Designing a minibinder for a Desulfurella phosphodiesterase

A histidine sits on a helix of RNA 2',3'-cyclic phosphodiesterase from Desulfurella, at a site it shares with two phenylalanines and several aliphatic and polar residues. This enzyme is our target, and our binder is a helical protein of 67 residues. Every structure and binding effect here is computed, not measured.

Target sequence: MRVFVAIDLPYNIKNTTRLLIEQLQSKDKSIKFAKIENLHITLKFLGELTNDNIVHIENFLNKIASKNKAFEINLKESGVFKSLKNPRILWIGQNHNADFENITSNIDELFAKEDHICHITLARLKNIPIQKIKELLELTNFFIQNNHLQFRVEEFFLYESILKSSAPIYKQIKKFKLQI

Starting binder, our first lead: SLTRAGLSEETYRRAVATMKREGGAEGERSVFLLVLSWAADQDIPPAEARRRTRRFLAEYYRRYGRQ

Here is the predicted structure of the unmutated complex.
């Protein structure tokens, strides 16, 4: 079972992000944007695990949730991973969030430590000219500065990722509630 | 009472069974997750759970050899 840990988005954030994606798509029909139902903020990719592994991970994640309070995310930044010279992912997010960093640091005890930026992946980029990427970033920055993409995080989830030819299907396995 | 690796007898038996069933890197990962889950229930920090897992694996390979 292929699994990851993530924050789900409130409907209003998904809907506002959908409007952004529609504007960006109109600029280049060839770009593959994430499906709205698949939008999320990843906390940790865990890879392929057995059902017994999943049971142990759920117990550990319950302990993590009990030690972390609900917090706010404000999606006011955008960018590309890895860089403008090697663009793979167009994103919106928040470069610094101490609460997000604390939770991801705790979850990193499962496997290798990673550097994470709190972000939503909008699109995966392949063979897109740098001038087009700069155009998309300008539009994205304008949009997020003019739309309030702030929300409270009160829970996170363990997801199964099911690979399909057109797009992955994400199934919620378990919900973990943060402290209020 | 704890084993030499610092695991409960039940956790030790489960870890041995896991290594015999899965082995290799996959078995080691499964044992780590088992120990981490047990340690969380005991309020044992993750760093100590990793140390006890390493001690268990060293003892296991010394006793049963690498497969």
């Amino acid at each position: 079972m292929r699994v990851f840990v993530a924050i789900d988005l409130p409907y209003n954030i998904k809907n506002t992000t959908r409007l952004l994606i529609e504007q960006l798509q109109s600029k280049d029909k060839s770009i593959k944007f994430a499906k709205i139902e698949n939008l999320h903020i990843t906390l940790k990719f865990l890879g392929e695990l057995t059902n017994d592994n999943i049971v142990h991970i759920e117990n550990f994640l319950n302990k993590i949730a009990s030690k972390n309070k609900a917090f706010e995310i404000n999606l006011k930044e955008s960018g590309v991973f890895k860089s403008l010279k090697n663009p793979r992912i167009l994103w919106i997010g928040q470069n610094h969030n101490a609460d997000f960093e604390n939770i991801t640091s705790n979850i990193d005890e499962l496997f290798a430590k990673e550097d994470h930026i709190c972000h939503i992946t909008l699109a995966r980029l392949k063979n897109i000219p740098i001038q087009k990427i700069k155009e998309l970033l300008e539009l994205t920055n304008f949009f997020i500065q003019n739309n309030h993409l702030q929300f409270r995080v009160e829970e996170f989830f363990l997801y199964e990722s099911i690979l399909k030819s057109s797009a992955p299907i994400y199934k919620q396995i378990k919900k973990f509630k943060l402290q209020i | 009472s704890l084993t030499r690796a610092g695991l409960s007898e039940e956790t030790y038996r489960r870890a041995v069974a896991t290594m015999k069933r899965e082995g290799g890197a996959e078995g080691e990962r499964s044992v780590f997750l088992l120990v981490l889950s047990w340690a969380a229930d005991q309020d044992i920090p993750p760093a100590e759970a990793r140390r006890r897992t390493r001690r268990f694996l060293a003892e296991y390979y010394r006793r049963y050899g690498r497969q």

What happens when L36R and R50V are made together? Predicted affinity falls sharply. Binder Leu36, in helix 2, lies against target Phe60 and Leu110, while Arg50, in helix 3, forms a salt bridge with target Glu109. The mutant cannot be placed reliably. Either putting charge into a hydrophobic patch or losing the bridge could be responsible.

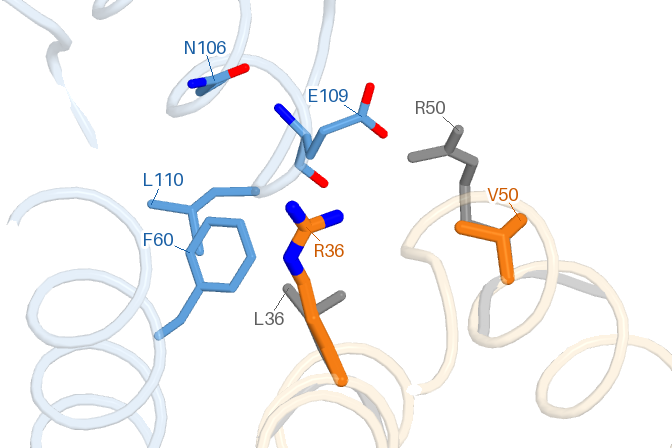
L36R and R50V on the earlier pose near target Phe60, Glu109 and Leu110, with old side chains gray, new ones orange and target residues blue. Dashes in these pictures mark polar contacts in a single prediction; only those that persist from model to model count as bonds in the text.

How about A40L with R50A? The pair is predicted to be very damaging, leaving no dependable binding geometry. Binder Ala40, in helix 2, rests against target Lys63. Leucine may crowd that spot, and alanine at 50 cannot form a salt bridge.

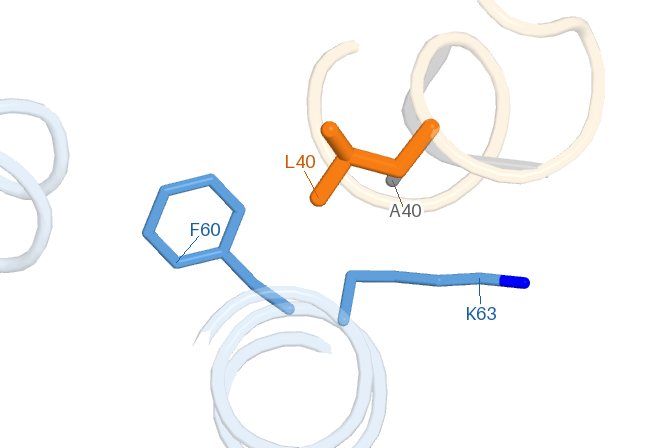
A40L on the earlier pose, beside target Phe60 and Lys63.

What do L34Y and D41T do to the complex? Computed binding drops steeply, and the pose becomes uncertain. In helix 2, Leu34 touches target His56, while Asp41 hydrogen-bonds to target Asn59 and pairs with Lys63. Tyrosine adds bulk and threonine removes charge, but we cannot separate their effects.

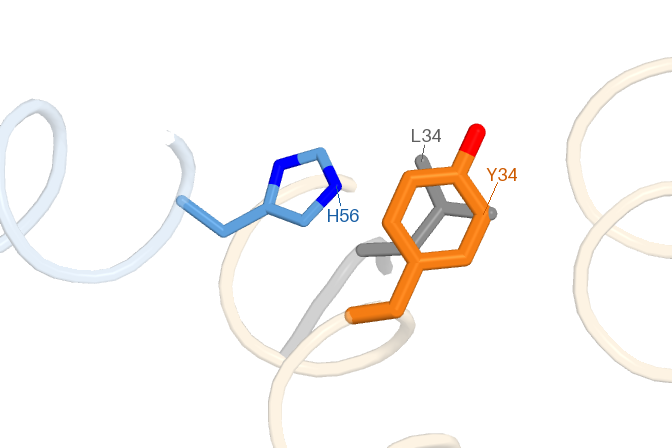
L34Y beside target His56.

Suppose we try R4P with F32W? The modelled interaction gets stronger, and this mutant becomes the current lead. Loop position 4 has no lasting target contact either way. In helix 2, Phe32 leans on target Leu110, whereas Trp32 lies against Glu109 and hydrogen-bonds to the backbone of both target residues. The indole NH, a donor phenylalanine lacks, is a plausible explanation, though proline may contribute.

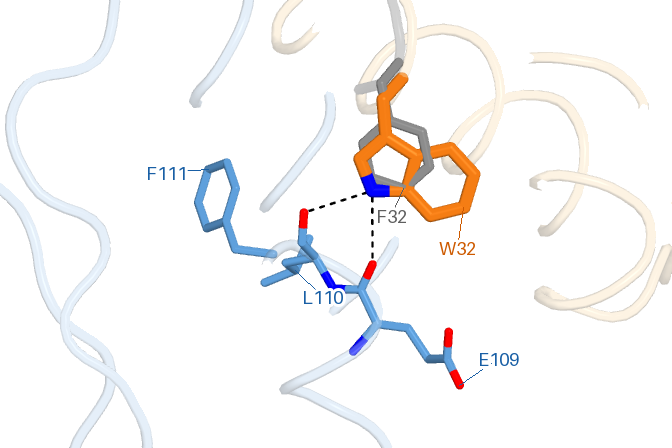
F32W with target Glu109, Leu110 and Phe111.

Where do L33Q and L34M take us? They are predicted to weaken binding greatly, with no clear docking arrangement. Binder Leu33 nestles among target Asn53, Ile57 and Phe111, a largely hydrophobic setting that probably suits glutamine poorly. The neighbouring methionine arrives at the same time, however.

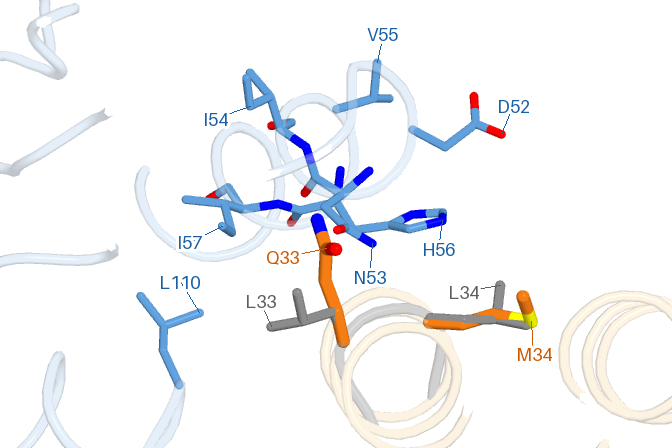
L33Q and L34M on the earlier pose, near target Asn53, His56 and Ile57.

What would you expect from L36F with D41N? The modelled interaction gets much weaker, and its geometry is unresolved. A rigid ring may not fit where leucine meets target Phe60 and Leu110, and neutral asparagine may be a poorer partner for target Asn59.

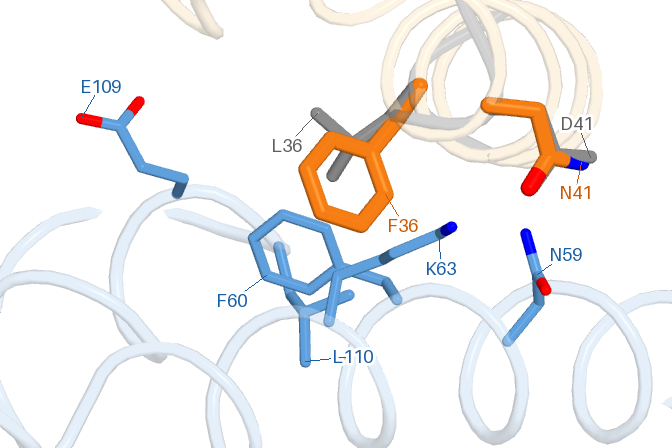
L36F and D41N on the earlier pose, near target Asn59, Phe60 and Leu110.

And D41S alone? Predicted affinity falls a long way, with no trustworthy pose. Serine can hydrogen-bond, but it is shorter and uncharged, so the bond to target Asn59 may depend on aspartate's reach and carboxylate.

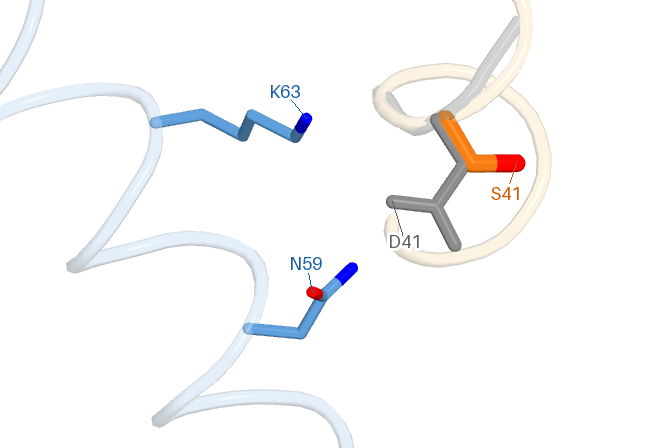
D41S on the earlier pose, beside target Asn59 and Lys63.

How does R29A with R50M fare? Computed binding goes far down, and the binder has no settled placement. Alanine lacks the long chain that Arg29, in helix 2, lays against target Phe111, and methionine cannot pair with target Glu109. Either loss could matter.

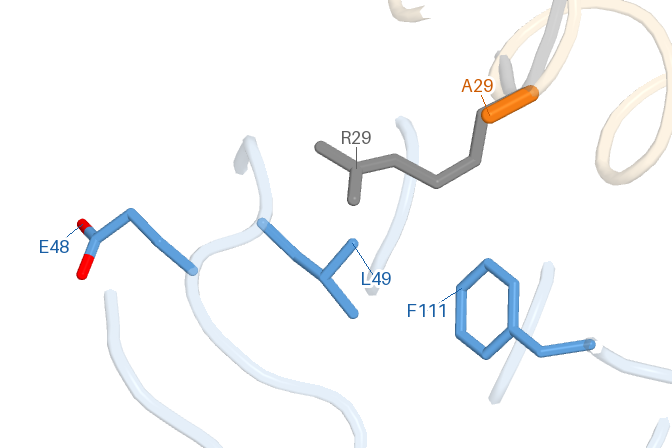
R29A on the earlier pose, near target Glu48, Leu49 and Phe111.

What if the change is D41F? It is predicted to be severely damaging. The ring touches target Asn59 but cannot keep the hydrogen bond, and binder Ser37 also loses its backbone hydrogen bond to that residue. Contact alone apparently cannot replace this polar network.

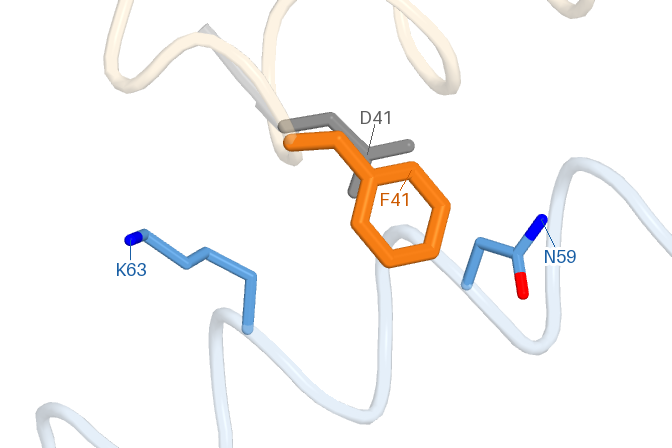
D41F with target Asn59 and Lys63.

What follows from A40W with D41M? Predicted affinity plunges, and no reliable complex emerges. Tryptophan may be too large beside target Lys63, while methionine gives up the carboxylate that engages target Asn59.

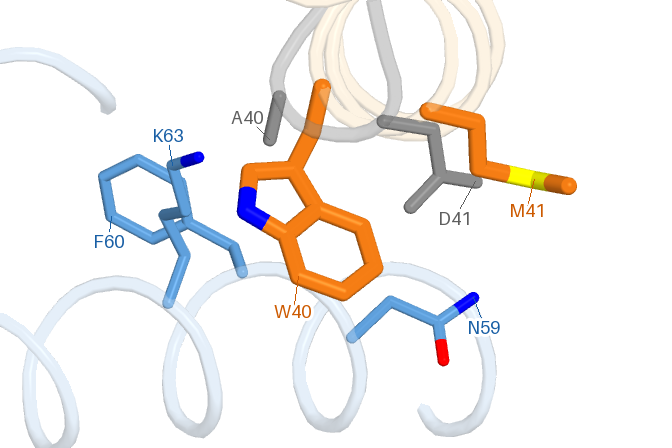
A40W and D41M near target Asn59, Phe60 and Lys63.

How about A5V with A25E? The pair is predicted to be tolerated, with binding about level, so the current lead stays. Neither loop position 5 nor helix 2 position 25 holds a target contact before or after, which fits the result.

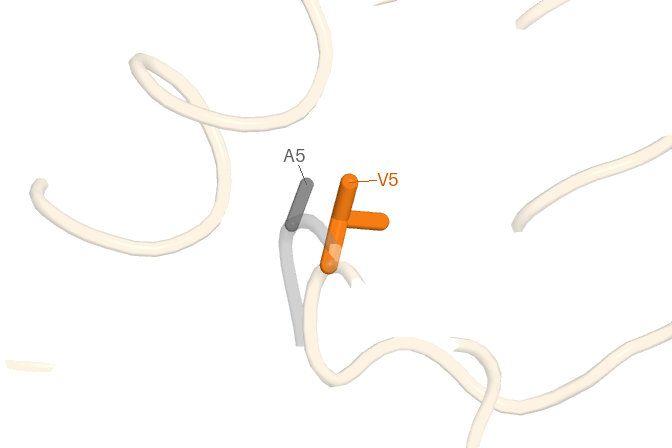
A5V, with no target residue close enough to draw.

What does R14A do? Computed binding is essentially unchanged, and the change is not kept. Arg14, in helix 1, only grazes target His56, so alanine presumably has little to lose.

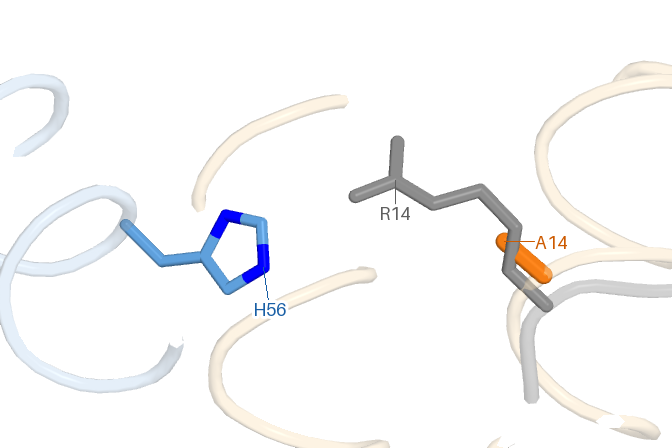
R14A near target His56.

What happens with L34M by itself? Predicted affinity rises, and Met34 joins the current lead. Like leucine, it lies against target His56, though binder Trp32 loses its hydrogen bond to the target Glu109 backbone. These contacts do not explain the gain; perhaps the flexible thioether fits the histidine ring better. The result also points to glutamine as the problem in the earlier L33Q and L34M pair.

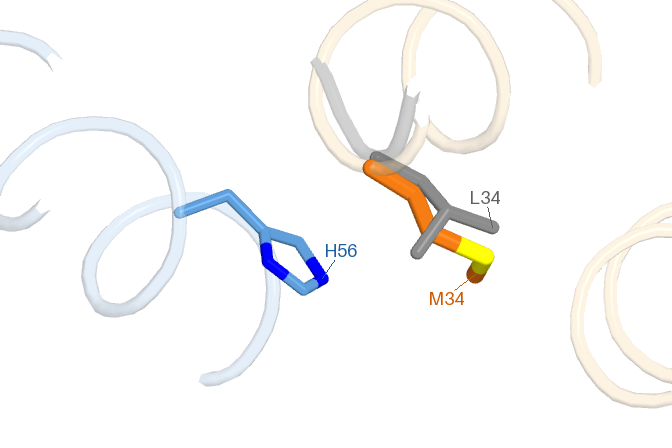
L34M beside target His56.

What about S37E with D41E? The modelled interaction gets far weaker. Binder Ser37 touches target His56 and makes hydrogen bonds, one involving backbone, with target Asn59. Glu37 touches and hydrogen-bonds to both, but the backbone bond disappears. Glu41 loses target Asn59 and only brushes Lys63. The longer side chains may disturb a closely spaced network.

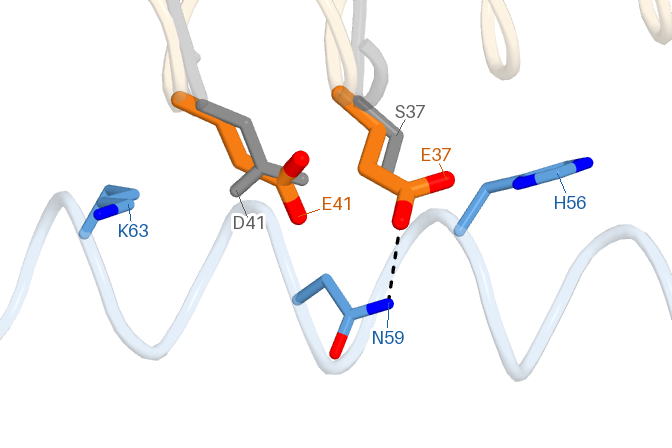
S37E and D41E with target His56, Asn59 and Lys63.

How does the complex respond to L33V? This change is predicted to weaken binding greatly, leaving the pose in doubt. Valine is hydrophobic but shorter than leucine, and probably cannot fill the space by target Ile57 and Phe111.

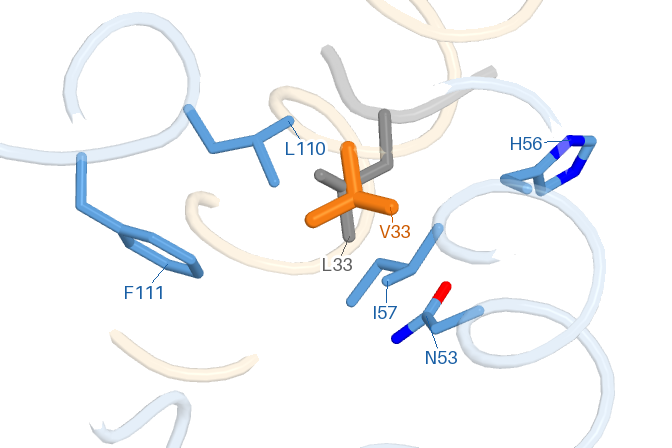
L33V among target Asn53, Ile57 and Phe111.

What is your guess for K20L? Computed binding goes down sharply. Neither side chain at this helix 1 position makes a persistent target contact, so the interface offers no explanation. An effect on the binder's own fold is possible.

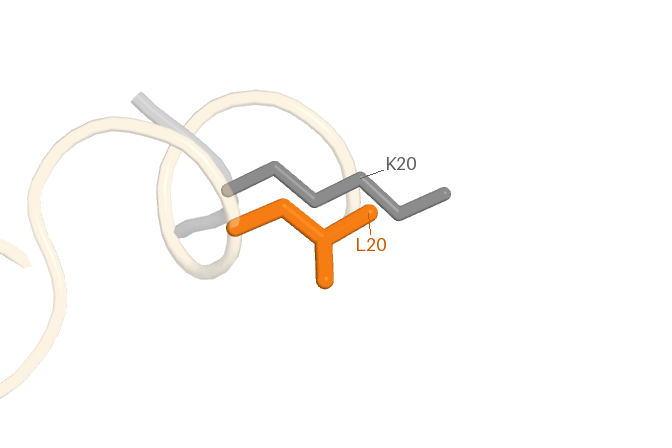
K20L, with no target residue within drawing range.

And S30N with L33I? Together they are predicted to be highly damaging, with no well-defined pose. Binder Ser30 hydrogen-bonds to target Asn53, and the longer asparagine may upset that geometry. Isoleucine, like valine, branches next to the backbone and may fit poorly at 33. Neither change is isolated here.

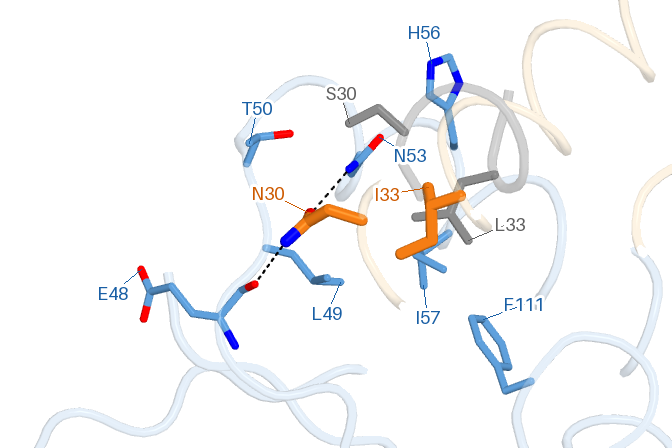
S30N and L33I near target Asn53, Ile57 and Phe111.

What comes of R29K with A40V? The pair is predicted to strengthen binding, and both changes enter the current lead. Lys29 keeps arginine's contacts with target Leu49 and Phe111 and adds a hydrogen bond to the target Glu48 backbone. Val40 reaches target Phe60 as well as Lys63. Elsewhere, binder Leu33 gains a contact and Ser37 a hydrogen bond with target His56, and binder Asp43 forms a salt bridge with target Lys63, while binder Leu36 loses target Leu110. The helix may sit more snugly, though we cannot credit either change alone.

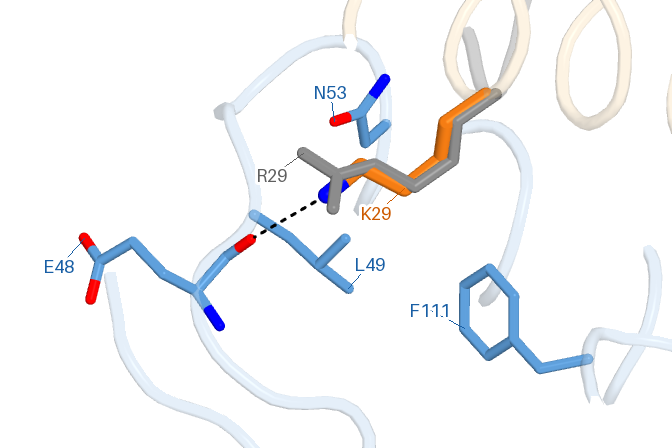
R29K with target Glu48, Leu49, Asn53 and Phe111.

That mutant is the best design overall, carrying R4P, R29K, F32W, L34M and A40V. Its predicted binding is far stronger than that of the starting binder, and its interface is modelled with confidence.

Final sequence: SLTPAGLSEETYRRAVATMKREGGAEGEKSVWLMVLSWAVDQDIPPAEARRRTRRFLAEYYRRYGRQ

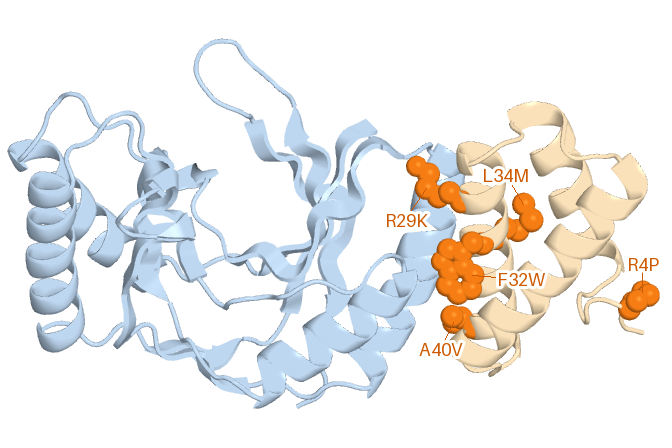
The final complex, with the target pale blue, the binder pale orange and side chains that differ from the start as orange spheres.

So what does this target want? The predictions favor an interface carried by binder helix 2. Its hydrophobic contacts come from leucine at 33 against target Ile57 and Phe111, methionine at 34 against target His56, and leucine at 36 and valine at 40 against target Phe60. Its hydrogen bonds come from short polar side chains: Ser30 to target Asn53, and Ser37 and especially Asp41 to target Asn59. Binder Lys29 and Trp32 donate hydrogen bonds to the target backbone, although they and Val40 are supported only by paired changes. Beyond that helix, binder Asp43 and Arg50 meet opposite charges on target Lys63 and Glu109.

The predictions argue against replacing binder Leu33 or Asp41, and against leucine at 20 despite its lack of lasting target contacts. More tentatively, since the evidence comes from pairs, they disfavor charge or a ring at 36, large side chains at 40, and losing the arginine at 50.